# Mutating a minibinder against a Bradyrhizobium 2TM effector protein

The target is the SMODS and SLOG-associating 2TM effector domain-containing protein from Bradyrhizobium, or possibly one domain of it.

Target sequence: MNQQRIFWDELVTSRRDARYVDLYLARTELIDRCLKGFIAIAASSSIAGWAIIKEYSFVWAAVVAGSQVLQVVKEYLPYKTRLRALTVLSQDLNAISLSAENHWYKVCTGTLYDDDIHDLRFDLKQRKLAALQKAFPSAGLPQNKKLEERAERETLDYFAIYTREET

Starting binder: SSEEERSRKLRVIFVISVAKPFFSFFTAIVNIVIDDELEIIDSSGGNDEDRRRLKRIREIVQILQEVFEAQSREEIRKALR

This is the structural model for those sequences.
Amino acid sequence: MNQQRIFWDELVTSRRDARYVDLYLARTELIDRCLKGFIAIAASSSIAGWAIIKEYSFVWAAVVAGSQVLQVVKEYLPYKTRLRALTVLSQDLNAISLSAENHWYKVCTGTLYDDDIHDLRFDLKQRKLAALQKAFPSAGLPQNKKLEERAERETLDYFAIYTREET
Amino acid sequence: SSEEERSRKLRVIFVISVAKPFFSFFTAIVNIVIDDELEIIDSSGGNDEDRRRLKRIREIVQILQEVFEAQSREEIRKALR
């Protein structure tokens, strides 16, 4: 019923979505670095000397076997494409969130009619849908409950100033 | 000499003690990656063949971890003998 309140809810949601994608991207980048680090260690010539030492040869065999598992797993992991898509989505969602925050200034000053506020909110929704479809056209955005909860907390903390404002 | 034998035994125990957490970290990372990919396949209504292959790879990684741990215990037991 209240268009200002509905717009505020969309603003909060847009920032929460942007925070989630930022956190998911950071986690994916960390995992990528860990995998590359392991592959680099497995390719080290220092471990090859362990193959001839009887007591350690099973360690060398395990590292080699793990390296082979990683090579097979990489065929099912479009991580380069996924990192690129997440980066673009992060940029798009943060731009949408900033735009919504800028429009909120106009919405809260009461200079806009309810029809104008509705149109602004709908435009933000359309931009968000377009950004999501561009980044994940056939698969949905992966959901991670821990990251969703963290994004929610960070968003509420960001807007806490507005909710604690005095008279 | 007996000092050389003790030094060799201590070196084996030390090397295995460092290798265990390293390999456990590796298996944890691989499991995280496979779980993420399985969630994506499930949410997209995805390819059953890819799902089965990833689950098989996770089973192989589990077996490798179990074999590594069993061999680690055996080599430490030999070194303490």

Every structure and binding outcome here comes from a computed prediction of the interface, not from a measurement.

1. What does V61A do to affinity? In the starting binder, our parent sequence, V61 on helix 2 only grazes target V69. Prediction: affinity is about unchanged, so the parent stays. Alanine grazes V69 too, and binder F26 now reaches that residue. Valine's extra carbons seem to contribute little.

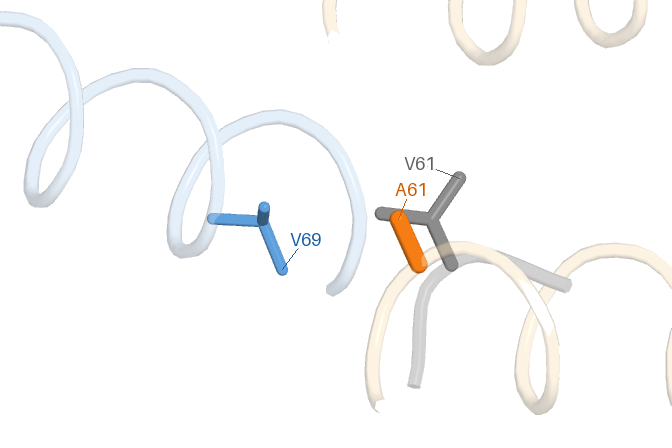
V61A beside target V69, with the old side chain gray, the new one orange and target residues blue. These views use one predicted model apiece and draw its polar contacts as dashes; only those that persist from model to model count as bonds in the text.

2. Is V33N+I57F worse at binding than the parent sequence? V33 on helix 1 rests against target L77, and I57 against target V73. Prediction: yes, far worse. No reliable pose emerges. A polar amide may suit this greasy patch poorly, or the ring may crowd it, but the two effects cannot be separated.

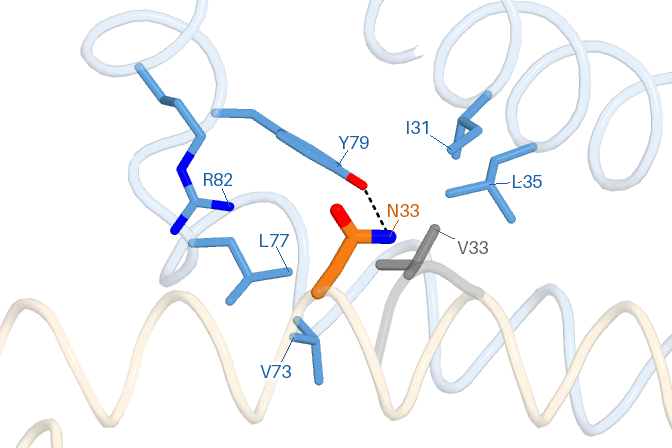
V33N with target I31, L35, V73, L77, Y79 and R82.

3. Is E37M+E39L likely to gain or lose affinity? On helix 1, E37 lies against target L77 and forms a salt bridge with target R82, while E39 hydrogen-bonds to the backbone of target Q143. Prediction: likely to lose it. The mutant's placement is uncertain, though neither hydrophobic replacement could make those polar interactions.

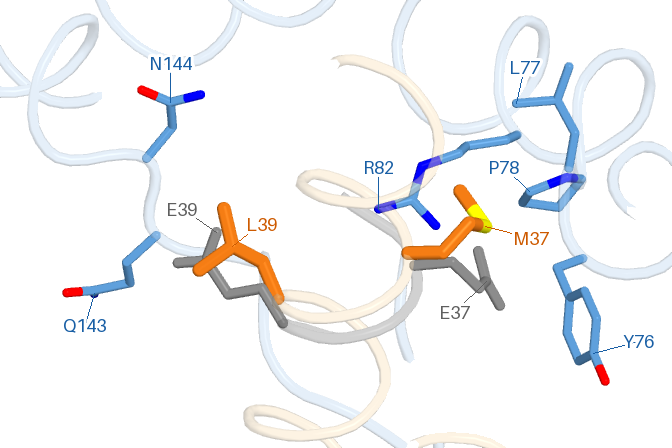
E37M+E39L with target Y76, L77, P78, R82, Q143 and N144.

4. What happens to binding with F23I+E37D? F23 on helix 1 covers target A62, and E37 meets target L77 and R82. Prediction: binding probably deteriorates sharply. Without a trustworthy pose, the cause is open. Aspartate keeps the charge but has less reach, and isoleucine lacks the ring's broad face.

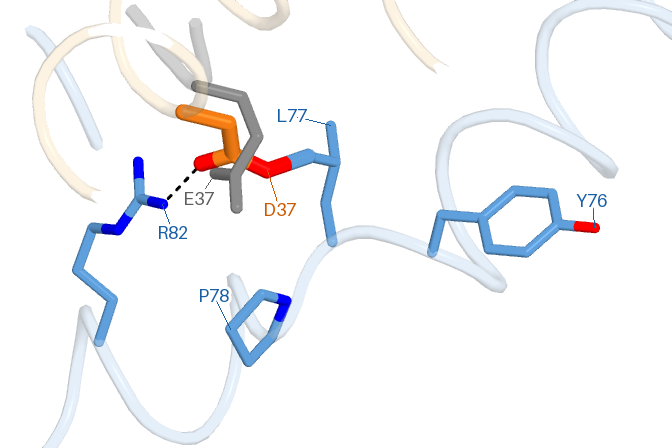
E37D with target Y76, L77, P78 and R82.

5. What happens to affinity when I32A is introduced? I32 on helix 1 brushes target R27 and I31. Prediction: affinity falls. Alanine retains only a faint touch on R27. Farther away, binder V12 loses target E55 and Y56, and binder V15 loses target W50, suggesting that the whole helix sits differently.

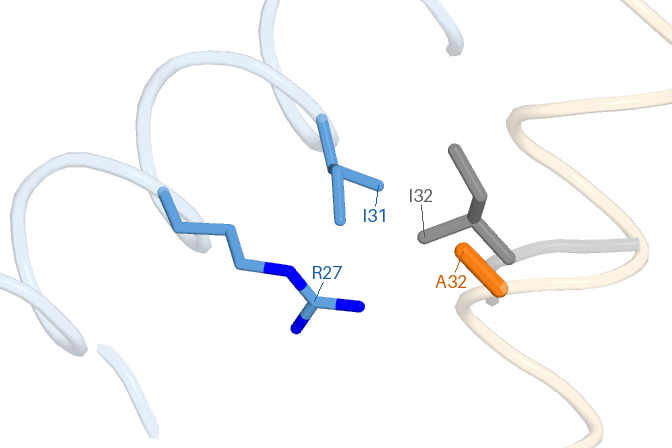
I32A with target R27 and I31.

6. If we swap in A19W, does the binder hold on any differently? A19 on helix 1 sits against target V59. Prediction: yes, its hold weakens. Tryptophan touches target V63 as well as V59, but its bulk may keep the helices from settling together. More contact need not mean a better fit.

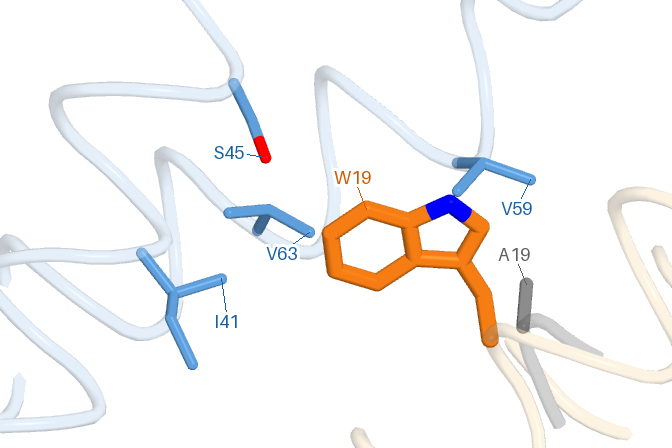
A19W with target I41, S45, V59 and V63.

7. What does I29T+R58K do to affinity? I29 on helix 1 leans on target L35, while binder R58 has no consistent partner on the target. Prediction: it raises affinity, and this mutant becomes the parent sequence. Threonine, also beta-branched, keeps the L35 contact, and lysine stays unengaged. The contacts do not explain the gain or say which mutation supplies it.

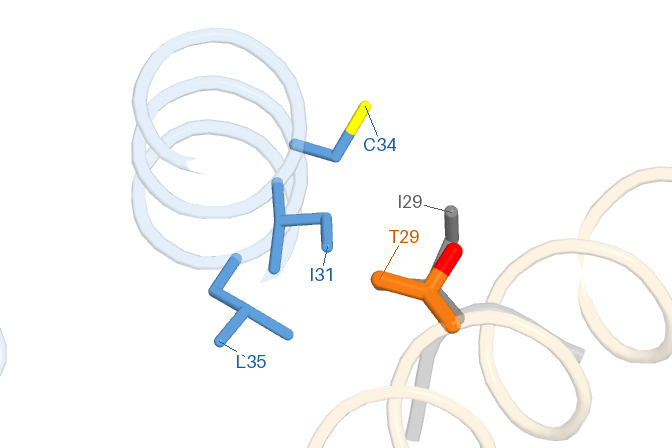
I29T with target I31, C34 and L35.

8. Does A19S+R53K+E75K bind worse than the parent sequence? A19 touches target V59. On helix 2, R53 lies against and hydrogen-bonds to target Y76, and E75 touches target F58. Prediction: yes, it is worse. These contacts all survive, and K75 adds a hydrogen bond to the backbone of target E55. However, binder V12 loses E55 and binder S72 loses F58, so the charge reversal may disturb this end of the interface.

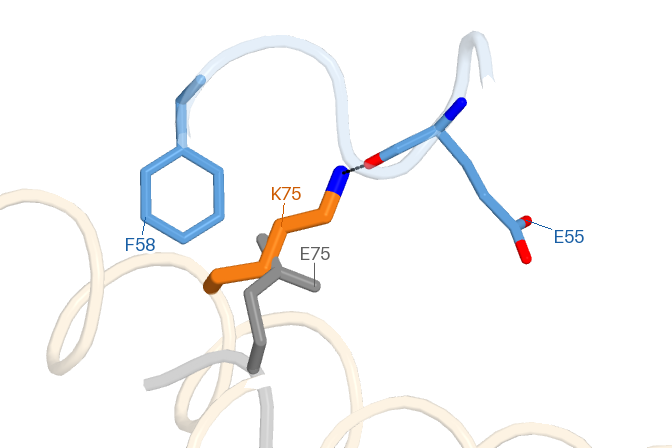
E75K with target E55 and F58.

9. Is L64V likely to gain or lose affinity? L64 on helix 2 nestles against target A65. Prediction: likely to lose it. Valine scarcely reaches A65. Facing such a small residue, the binder probably needs leucine's length to fill the gap.

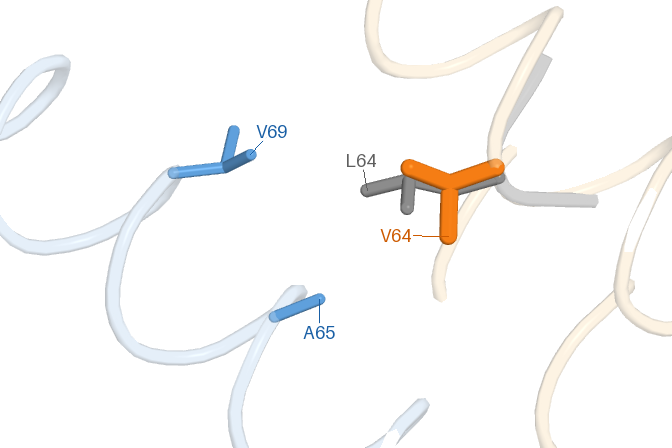
L64V with target A65 and V69.

10. What happens to binding with F26E? The F26 ring on helix 1 lies against target F38 and G66. Prediction: binding probably deteriorates. Glutamate touches both, plus target L70, and nearby binder residues gain contacts, although binder L54 loses target Y76. Burying a charge in this nonpolar patch likely costs more than the new packing returns.

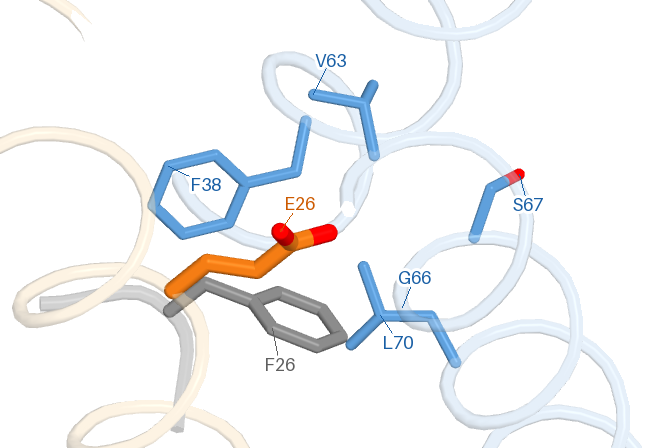
F26E with target F38, V63, G66, S67 and L70.

11. What happens to affinity when S72A is introduced? S72 on helix 2 sits against target F58. Prediction: affinity falls steeply. Alanine only skims the ring, while binder V12 loses target E55 and binder V15 loses target W50 and Y56. Serine may help seat this end of the binder, though the contacts do not show why one hydroxyl matters so much.

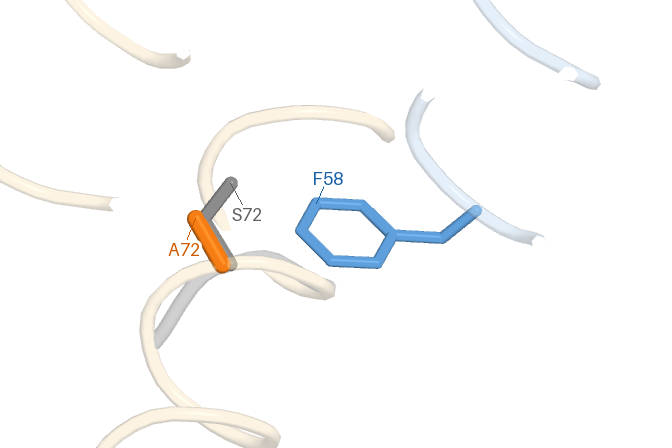
S72A beside target F58.

12. If we swap in I32E+D36I+I57F, does the hold change? I32 brushes target R27 and I31, D36 forms a salt bridge with R27, and I57 touches target V73. Prediction: yes, it weakens. E32 takes over the bridge, I36 meets target R27, T28 and I31, and F57 shifts to target V72. Binder E39 gains polar contacts, but binder V12 loses target E55 and Y56, and binder F68 loses target V59. Gains at one end may come at the other's expense.

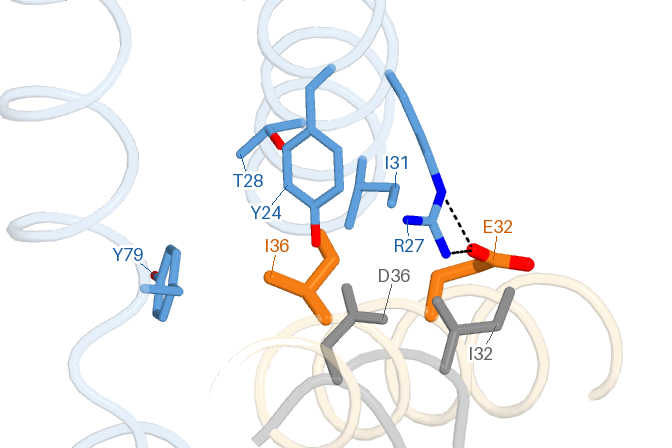
I32E and D36I with target Y24, R27, T28, I31 and Y79.

13. What does V33A do to affinity? V33 rests against target L77. Prediction: it raises affinity, and the mutation joins the parent sequence. Alanine lightly touches target I31, L35, L77 and Y79, and binder I32 now settles against I31. A small, helix-friendly, nonpolar residue may let helix 1 fit more snugly, which would also fit the poor showing of the asparagine mutant.

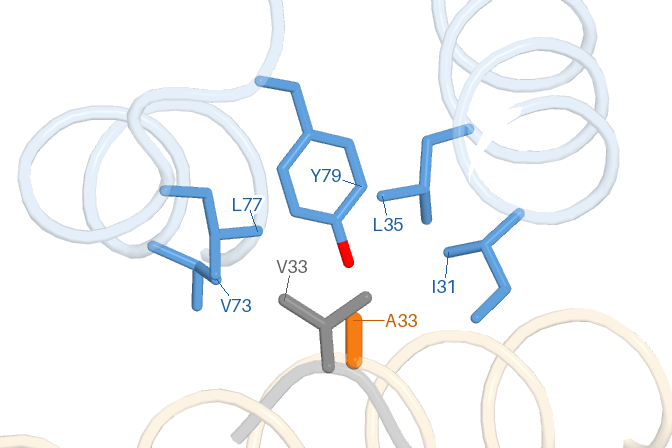
V33A with target I31, L35, V73, L77 and Y79.

14. Does V12I+A19S+R53K bind worse than the parent sequence? V12 on helix 1 touches target E55 and Y56, A19 touches target V59, and R53 lies against and hydrogen-bonds to target Y76. Prediction: no, it is better, and all three carry forward. The packing partners stay the same and the hydrogen bond goes, so the contacts offer no clear explanation. A19S and R53K also appeared in mutant 8, which casts suspicion on E75K there, though V12I and the changed parent could also account for the difference.

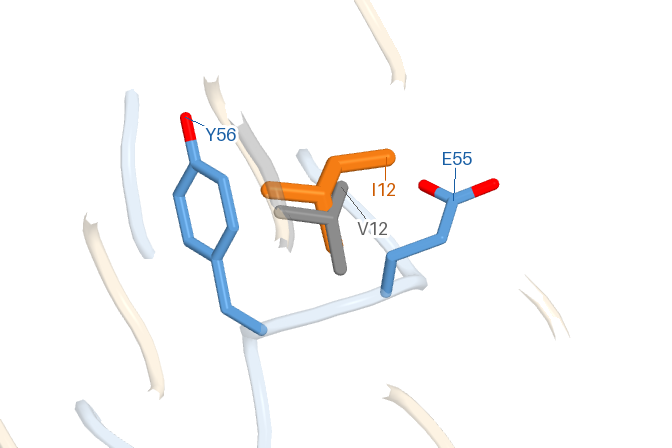
V12I with target E55 and Y56.

15. Is I16R+S72G likely to gain or lose affinity? I16 and S72, on different helices, both touch target F58. Prediction: likely to lose a great deal. Neither replacement keeps a stable target contact. Binder R8 and I12 let go of target E55, while binder F14 arrives at target Y56 and V59. Losing both contacts with F58 probably lets the binder slip.

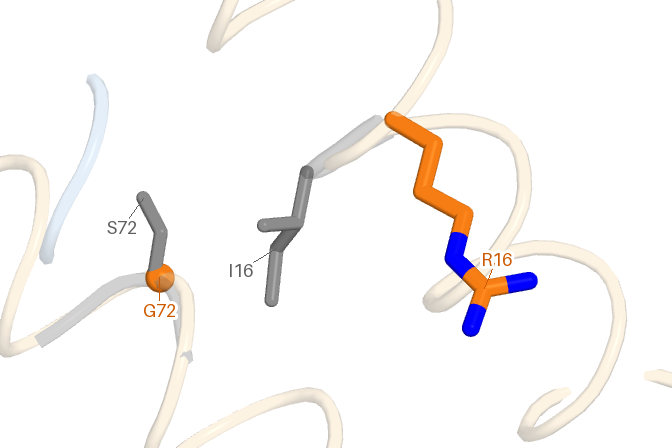
I16R+S72G, with the old binder laid onto the new pose and no target residue close enough to draw.

16. What happens to binding with F25A+F26V+I40V? Along helix 1, F25 touches target C34, F26 covers target F38, G66 and L70, and I40 meets target P142. Prediction: binding probably deteriorates. A25 moves to F38, V26 loses G66, and V40 keeps P142. Binder I12, V15 and S19 also shed contacts. Shrinking three side chains together likely leaves the interface underfilled.

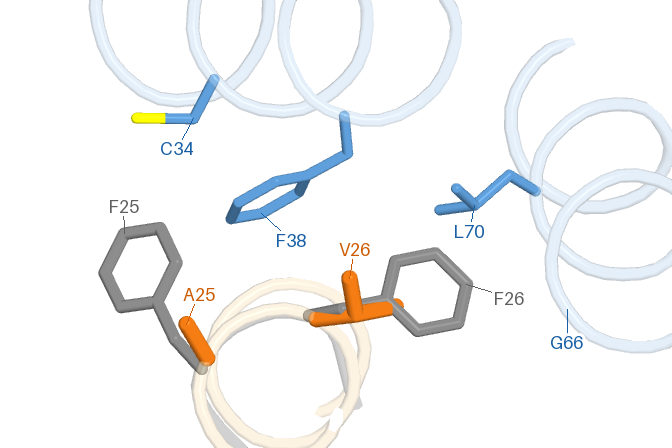
F25A and F26V with target C34, F38, G66 and L70.

17. What happens to affinity when S19Q+E37L+I60M is introduced? S19 touches target V59, E37 meets target L77 and R82, and I60 grazes target V69. Prediction: affinity falls sharply. The mutant cannot be placed with confidence. Crowding at position 19 and loss of the R82 salt bridge are both plausible causes. Every mutant replacing E37 has fared poorly, though none changes it alone.

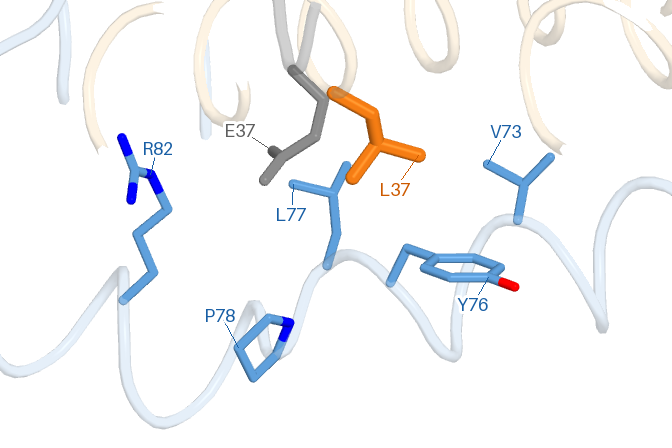
E37L with target V73, Y76, L77, P78 and R82.

18. If we swap in I12V+P21K+F23Y, does the binder hold on any differently? I12 touches target E55 and Y56, P21 has no regular target contact, and F23 covers target A62. Prediction: yes, it holds on better, and all three are kept. The restored V12 has the same partners, and K21 stays unengaged. Y23 keeps A62, hydrogen-bonds to its backbone and reaches target F38. Binder I16 gains target Y56, and binder L64 gains target V69. The new hydrogen bond may help, as may removing a proline from helix 1, but neither is tested alone.

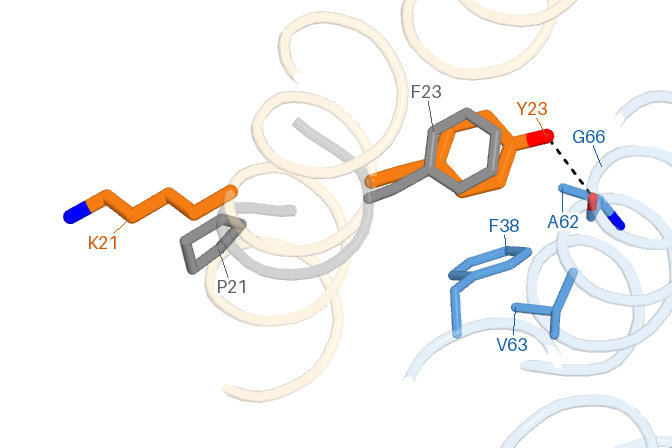
P21K and F23Y with target F38, A62, V63 and G66.

That last mutant is the best overall, carrying A19S+P21K+F23Y+I29T+V33A+R53K+R58K. It is predicted to bind far better than the starting design, with a confidently modelled interface.

Final binder: SSEEERSRKLRVIFVISVSKKFYSFFTATVNIAIDDELEIIDSSGGNDEDRRKLKRIKEIVQILQEVFEAQSREEIRKALR

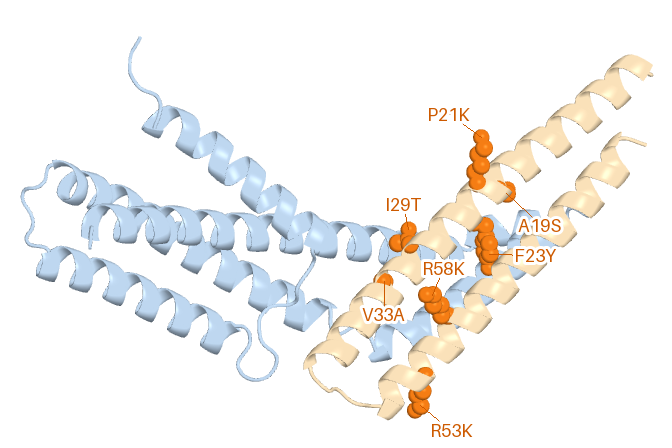
The final complex, with the target pale blue, the binder pale orange and side chains that differ from the start as orange spheres.

So what does this target want? The predictions favor a largely hydrophobic binder face, with aromatic rings in the middle: F22, Y23 and F26 around target F38, and F25 on target C34. Small residues suit binder positions 19 and 33, while position 64 does better with leucine than valine.

At one end, the predictions favor keeping binder I16, F68, S72 and E75 around target F58, with V12 and V15 against target Y56. Several weaker mutants lose contacts here, even when mutated far away. At the other end, they favor keeping binder I32 and the packing of positions 53, 54 and 57 on target Y76. The best design also retains salt bridges from binder D36 and E37 to target R27 and R82, though neither is tested in isolation.

The changes to avoid, on these predictions, are a negative charge at binder position 26, bulk at 19, and trimming at 32, 64 or 72. Replacing E37 also looks risky.